Mutations in a minibinder modelled against an adenine-specific DNA methyltransferase

The target, from a Pseudomonadota site-specific DNA-methyltransferase, has the sequence: MGNNKAKLNAFHHRLAQLTFFDPACGCGNFLVIAYRELRQLELAILEKVHKKAQLLEIDTLIKLDVNQCYGIELEEFPAQIAQVALWLTDHQMNQQVSAMFGVYFVRIPLKTSATIVHANALQIDWRNVCPHASFIMAIRLLLAKIFAIYNKMQI

The starting binder, of 66 residues, has the sequence: QNESIAEYIKRDALLEQLDKANETYRKTKSKEAKKEFEKIKKAAEKALDKKSLEFFLDLLDFTDDD

Backbone model:
């Protein structure tokens, strides 16, 4: 896998199509960890495929977005914190992109955001929050396997 | 509401079952383990979004590459 650019690009494309849904997200801890790890994996893929000397249209190469994250939280203040925490994580990752590739990359905060619903998860239809959730409680399973992915890429 | 919760929990449980069945097949290489994996995969194909399942299968295959 790590020595085949086509396989890495296909895997990258599939990562960008996932949704992550935490129906009891609290302040967003699990969503933040998952998003940050996935963005780090994205950076590793891009570095392996394109090298730093290929400083082309980076905004066409970055595919993961905080809008892949969905959550439900019962309390208003933690729900607001989760939204801010995910945006801050996205911003920090974009700063890493900018530093790694010697470019300027930012997102417009009001145009892309996570979906964090202030609600009782037991009283709403989860399909209205995240229609095709890729990972719910299995976020832990995904995180456990990310280490194996890094090993295959020899990072 | 209860229906959507049960549906989503079932989807998540199928991913966990698929992971365990894959692990069993990797350890034994038996026809029985492969048959069980394919049974769970077929159930997952009916319950999960196609792109999500394809990613999960790629993830399992990626980690199996030893």
């Amino acid at each position: 896998m790590g020595n085949n650019k086509a396989k890495l690009n296909a895997f990258h494309h599939r990562l960008a199509q996932l949704t992550f849904f935490d129906p009891a997200c609290g302040c967003g801890n699990f969503l933040v960890i998952a998003y940050r790890e996935l963005r780090q994996l994205e950076l590793a893929i891009l570095e392996k495929v394109h090298k730093k000397a290929q400083l082309l249209e980076i905004d066409t190469l970055i595919k993961l977005d905080v809008n892949q994250c969905y959550g439900i939280e019962l309390e208003e203040f933690p729900a607001q914190i989760a939204q801010v925490a995910l945006w801050l994580t996205d911003h920090q990752m974009n700063q890493q992109v900018s530093a790694m590739f010697g470019v300027y990359f930012v997102r417009i905060p009001l145009k892309t955001s996570a979906t964090i619903v202030h609600a009782n998860a037991l009283q709403i239809d989860w399909r209205n929050v995240c229609p095709h959730a890729s990972f719910i409680m299995a976020i832990r399973l995904l995180l456990a396997k990310i280490f194996a992915i890094y090993n295959k890429m020899q990072i | 509401q209860n229906e959507s919760i049960a549906e989503y929990i079932k989807r998540d449980a199928l991913l966990e079952q698929l992971d365990k069945a894959n692990e069993t097949y990797r350890k034994t290489k038996s026809k029985e383990a492969k048959k069980e994996f394919e049974k769970i995969k077929k159930a997952a194909e009916k319950a999960l979004d196609k792109k999500s399942l394809e990613f999960f299968l790629d993830l399992l295959d990626f980690t199996d590459d030893d």

The binder's first helix lies along target residues Leu122 to Lys145, and its third helix spans the target helices bearing Phe11 and Ile149. All structures and outcomes here are computed, not measured. Each mutant is built on the running best and compared with it. Mutations are always in the binder.

Lys51Val replaces a third-helix lysine that only grazes target Gln17. With this mutation, the running best is predicted to be roughly matched as a binder, and it stays unchanged. Valine packs against Gln17, but small gains and losses elsewhere accompany it, with no clear net benefit.

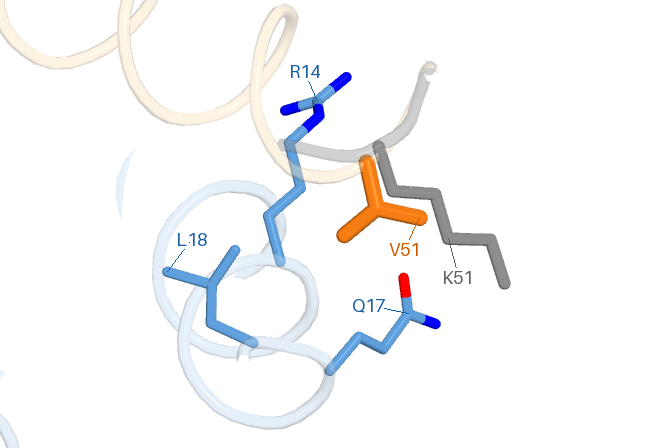
Lys51Val beside target Arg14, Gln17 and Leu18, with the old side chain gray, the new one orange and target residues blue. Dashes in these pictures mark polar contacts in a single prediction; the discussion ignores those that don't recur across predictions.

Ser4Arg and Phe56Pro are made together. Ser4, in the first helix, hydrogen-bonds to target Asp125 and the Trp126 backbone, while Phe56, in the third, packs against target Phe135 and Leu141. The mutant is classed as strongly affinity-reducing in the prediction. No reliable binding position emerges. Arginine may crowd the site and proline may disrupt the helix, but their effects cannot be separated.

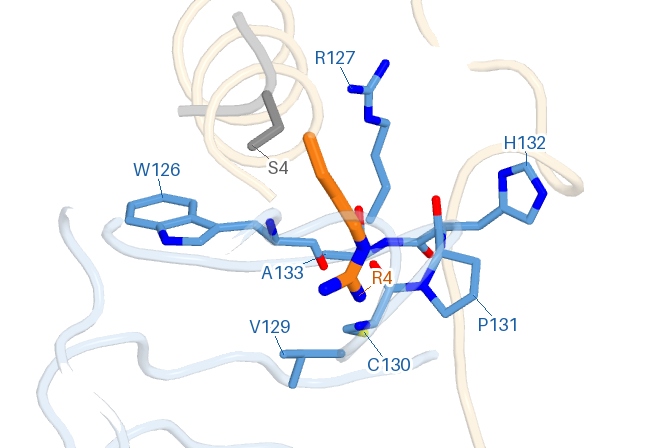
Ser4Arg, laid onto the earlier design's pose, near target Trp126, Arg127 and Val129 to Ala133.

Glu16Phe changes a first-helix residue with no consistent target contact. Engineered into the running best, it tightens predicted binding greatly and is carried forward. The ring packs against target Met137, Ala138 and Leu141, probably burying a hydrophobic patch that suits a charged glutamate poorly.

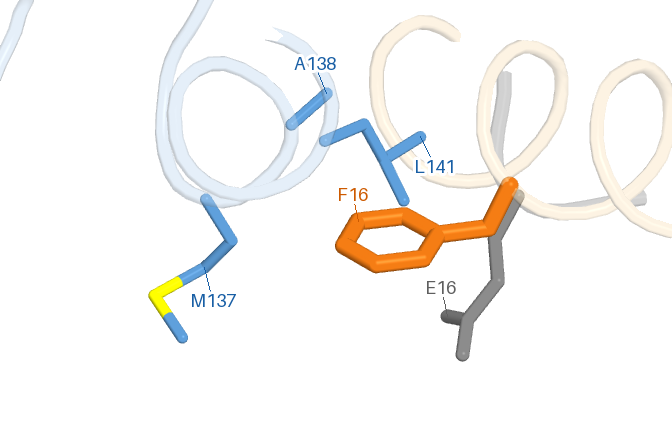
Glu16Phe with target Met137, Ala138 and Leu141.

Phe55Leu alters a third-helix residue that touches target Phe11, Arg14, Leu15, Leu18, Phe135 and Leu142. The running best is predicted to remain by far the better binder. Leucine reaches only Arg14 and Leu18, suggesting that hydrophobicity without the ring's size and shape is insufficient.

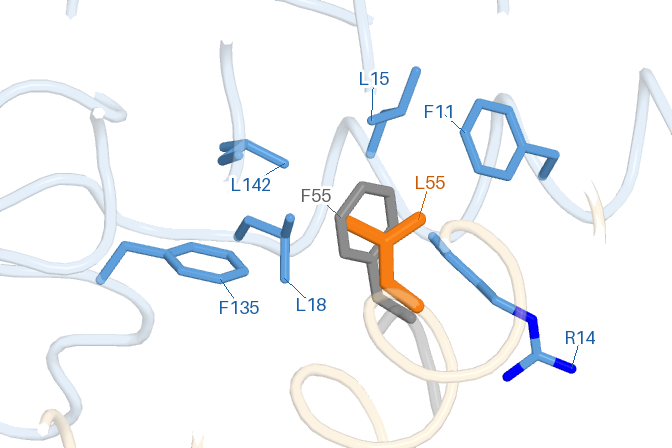
Phe55Leu among target Phe11, Arg14, Leu15, Leu18, Phe135 and Leu142.

Phe55Val puts a short, branched residue into the same pocket. This mutant is classed as sharply lowering predicted affinity. Valine likewise keeps only Arg14 and Leu18, and new packing by binder Glu54 and Asp58 apparently cannot make up for the underfilled pocket.

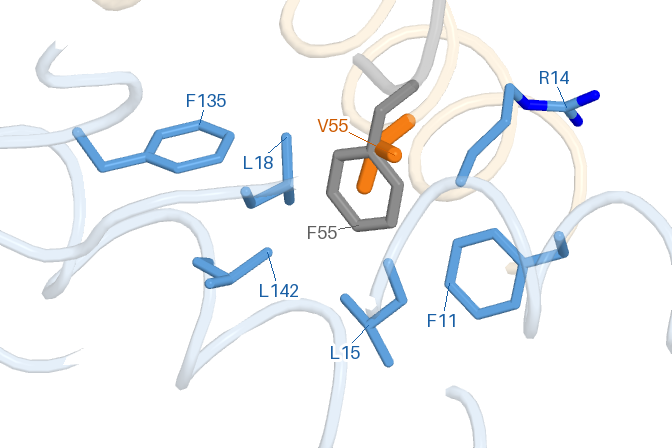
Phe55Val among target Phe11, Arg14, Leu15, Leu18, Phe135 and Leu142.

Asp12Val replaces a first-helix aspartate that packs against target Ile136, Met137 and Ala138 and hydrogen-bonds to their backbone. The mutation loosens predicted binding severely. The model cannot place this binder with confidence. A carboxylate is well suited to accepting hydrogen bonds from backbone amides, so valine probably leaves those groups without a partner.

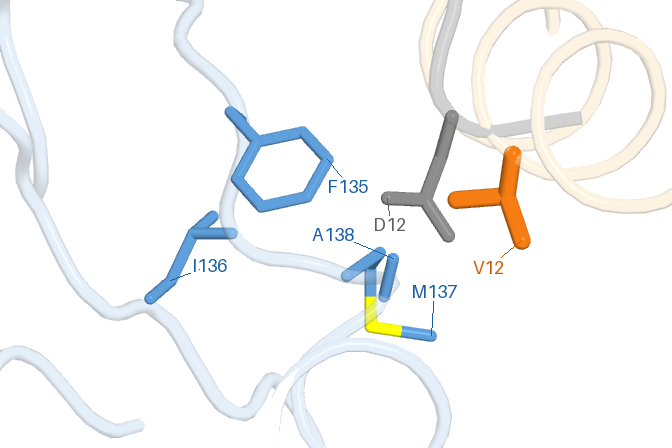
Asp12Val beside target Phe135, Ile136, Met137 and Ala138.

Asp19Trp changes a first-helix residue that rests on target Leu141 and forms a salt bridge with Lys145. The running best is expected to outperform this mutant by a wide margin. The docking becomes uncertain, perhaps because tryptophan removes the charge pair and adds considerable bulk.

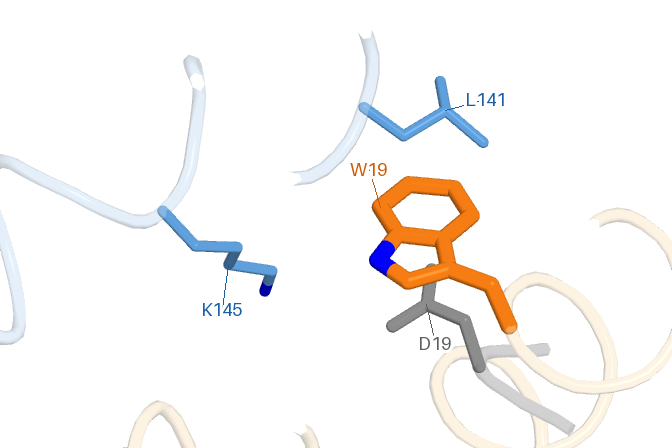
Asp19Trp with target Leu141 and Lys145.

Asp19Ala trims the same Lys145 partner to a methyl group. The computed classification is strongly affinity-reducing, and again no dependable complex forms. Since large and small neutral residues fare alike, the lost charge is a likelier explanation than crowding.

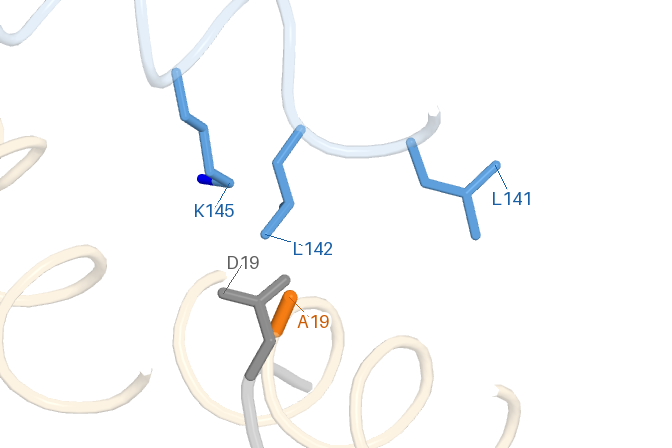
Asp19Ala with target Leu141, Leu142 and Lys145.

Tyr8Ile replaces a first-helix tyrosine that packs against target Phe21, Trp126, Arg127, Ala133 and Ile136 and hydrogen-bonds to the backbone of Cys130 and Pro131. Modelled binding is much looser with this mutation, and the binder has no well-defined placement. Isoleucine probably lacks both the reach to fill the pocket and a polar group for the loop.

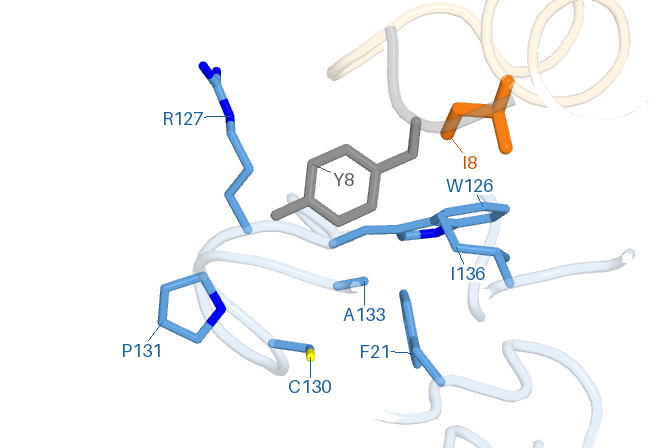
Tyr8Ile among target Phe21, Trp126, Arg127, Cys130, Pro131, Ala133 and Ile136.

Tyr8Phe keeps the ring and removes only the hydroxyl that bonds to that target loop. The running best remains far ahead in predicted binding. Phenylalanine still packs against Phe21, Trp126 and Ile136, but the hydrogen bonds and the Arg127 and Ala133 contacts disappear. The hydroxyl thus appears to secure the ring against the loop.

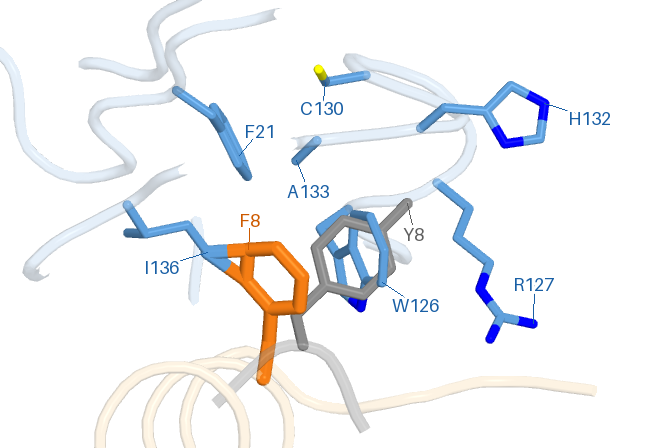
Tyr8Phe among target Phe21, Trp126, Arg127, Cys130, His132, Ala133 and Ile136.

Gln1Thr and Asp58His are combined. The terminal Gln1 touches target Gln123 and Ile124, hydrogen-bonding to the Gln123 backbone, and Asp58, in the third helix, forms a salt bridge with target Arg14. The pair is classed as markedly reducing predicted affinity. Thr1 bonds backbone to backbone with Ile124 and packs against Asp125, while His58 holds Arg14 by a hydrogen bond alone. The lost salt bridge is a plausible cause, although neither mutation is tested separately.

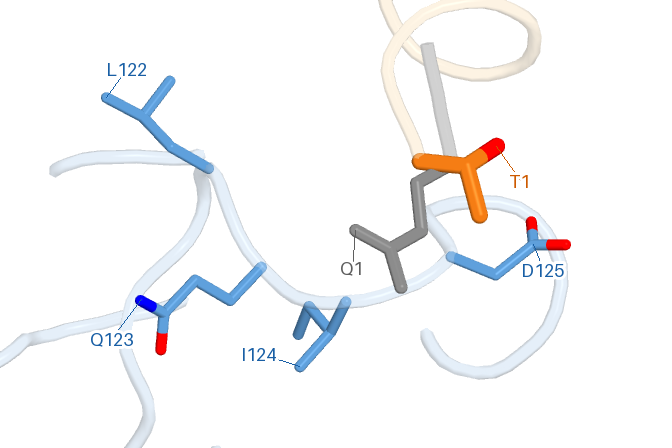
Gln1Thr beside target Leu122, Gln123, Ile124 and Asp125.

Tyr8Lys puts a flexible, charged chain in place of the ring lodged among target Phe21, Trp126 and Ile136. It greatly weakens predicted binding, leaving no convincing docked arrangement. Like isoleucine, lysine has neither ring nor hydroxyl, and burying its charge probably adds a further cost.

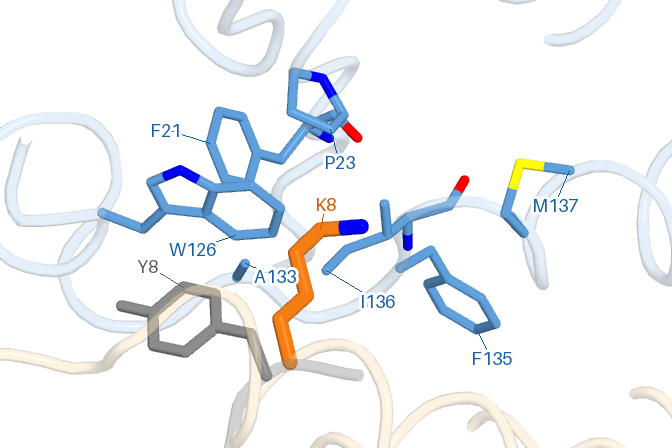
Tyr8Lys, laid onto the earlier design's pose, near target Phe21, Pro23, Trp126, Ala133 and Phe135 to Met137.

Leu15Ser changes a first-helix leucine that packs against target Phe135 and Ala138. The running best is predicted to be much the stronger binder. Serine loses these contacts and merely brushes target Leu141, probably leaving a polar gap in a hydrophobic part of the interface.

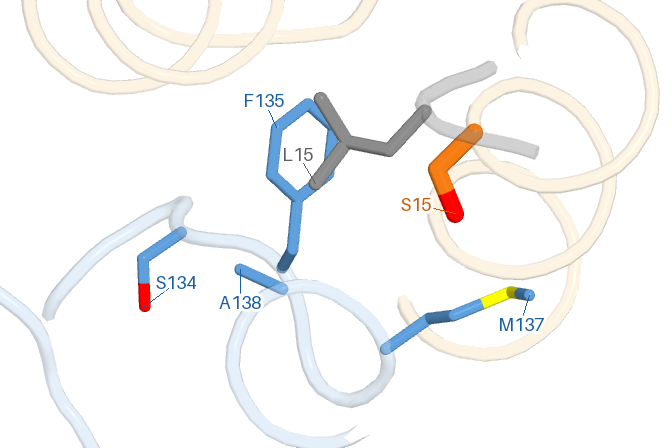
Leu15Ser near target Ser134, Phe135, Met137 and Ala138.

Phe62Gln replaces a ring near the end of the third helix that lies against target Leu8 and Phe11. The prediction classes the mutant as strongly affinity-reducing. Gln62 instead touches target Ile149 and makes a backbone hydrogen bond to Lys152, while binder Tyr8 and Ser52 lose some hydrogen bonding. The ring may therefore help seat the whole binder.

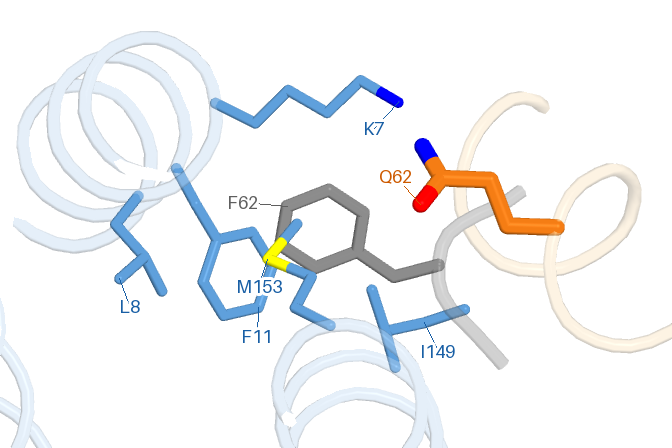
Phe62Gln among target Lys7, Leu8, Phe11, Ile149 and Met153.

Lys51Val is made again, now alongside Phe16, in a design where the lysine packs against target Gln17. Here it tightens predicted binding and is carried forward. Valine touches both Arg14 and Gln17, and binder Glu54, Asp58 and Phe62 gain packing. A compact side chain may sit better than a positive one beside target Arg14, but the contacts do not fully explain why the earlier attempt is neutral.

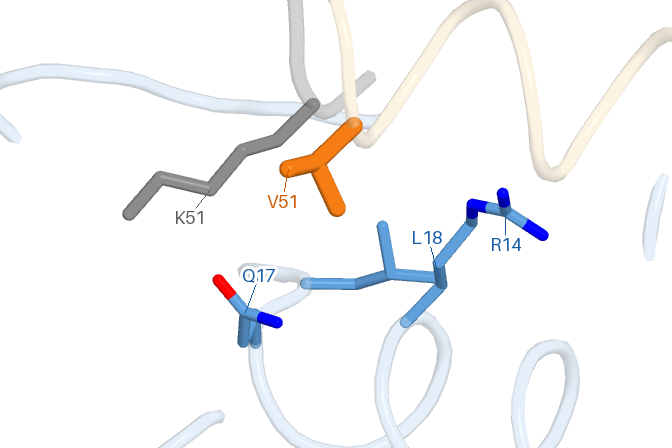
Lys51Val beside target Arg14, Gln17 and Leu18.

Phe55Thr places a small polar residue where the ring spans target Phe11, Arg14, Leu15, Leu18, Phe135 and Leu142. The running best is expected to remain the better binder. Threonine touches only Phe11 and Leu18, and the salt bridge from binder Glu54 to Arg14 is lost. An underfilled pocket is again the likely cause. The drop is milder than with leucine or valine, though the comparison is now with a different running best.

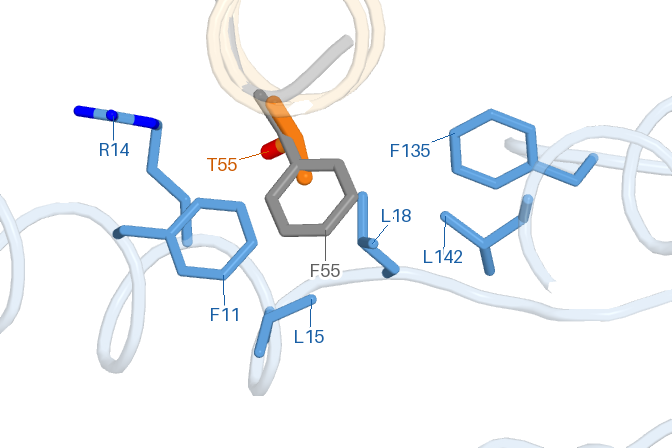
Phe55Thr among target Phe11, Arg14, Leu15, Leu18, Phe135 and Leu142.

Ile5Met and Thr63Ala are made together. Ile5, in the first helix, packs against target Leu122 and Trp126, while Thr63, in the third, touches target Lys145 and Ile149 and makes a backbone hydrogen bond to Lys152. The mutant is classed as enhancing predicted affinity, and both mutations are kept. The new residues retain the same partners, and binder Ile9 now packs against Trp126. Methionine's flexibility or alanine's preference for helices may improve the fit, but neither can be credited alone.

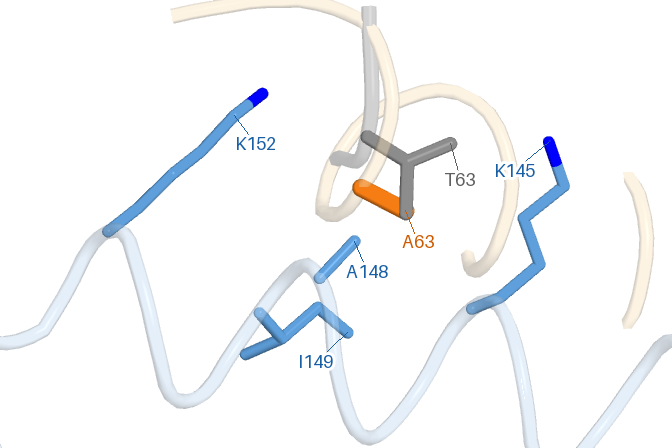
Thr63Ala with target Lys145, Ala148, Ile149 and Lys152.

The best design overall carries Ile5Met, Glu16Phe, Lys51Val and Thr63Ala. It has a confidently modelled interface and is predicted to bind far better than the starting binder. Its sequence is: QNESMAEYIKRDALLFQLDKANETYRKTKSKEAKKEFEKIKKAAEKALDKVSLEFFLDLLDFADDD

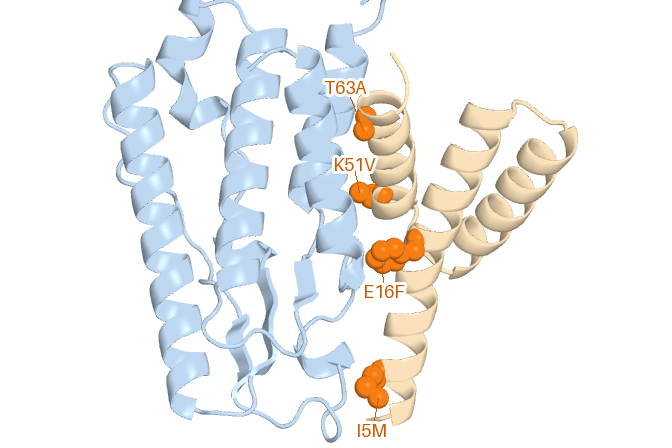
The final complex, with the target pale blue, the binder pale orange and the side chains that differ from the start as orange spheres.

For this target, the predictions favor large hydrophobic side chains combined with precisely placed polar groups. Binder position 8 calls for tyrosine, with its ring against target Trp126 and its hydroxyl at the Cys130–Pro131 backbone. Phenylalanine is favored at 55 and 62, around target Phe11, and at 16, over target Met137, Ala138 and Leu141, with leucine at 15 against target Phe135. Aspartate suits position 12, facing the target's Ile136–Ala138 backbone, and 19, facing its Lys145. The evidence is weaker for Val51, whose benefit appears only once, and for Met5, Asp58 and Ala63, which are examined only in paired mutations. The predictions argue against shrinking the aromatic anchors, removing the Tyr8 hydroxyl, putting polar residues on the hydrophobic patches, or neutralizing Asp12 or Asp19.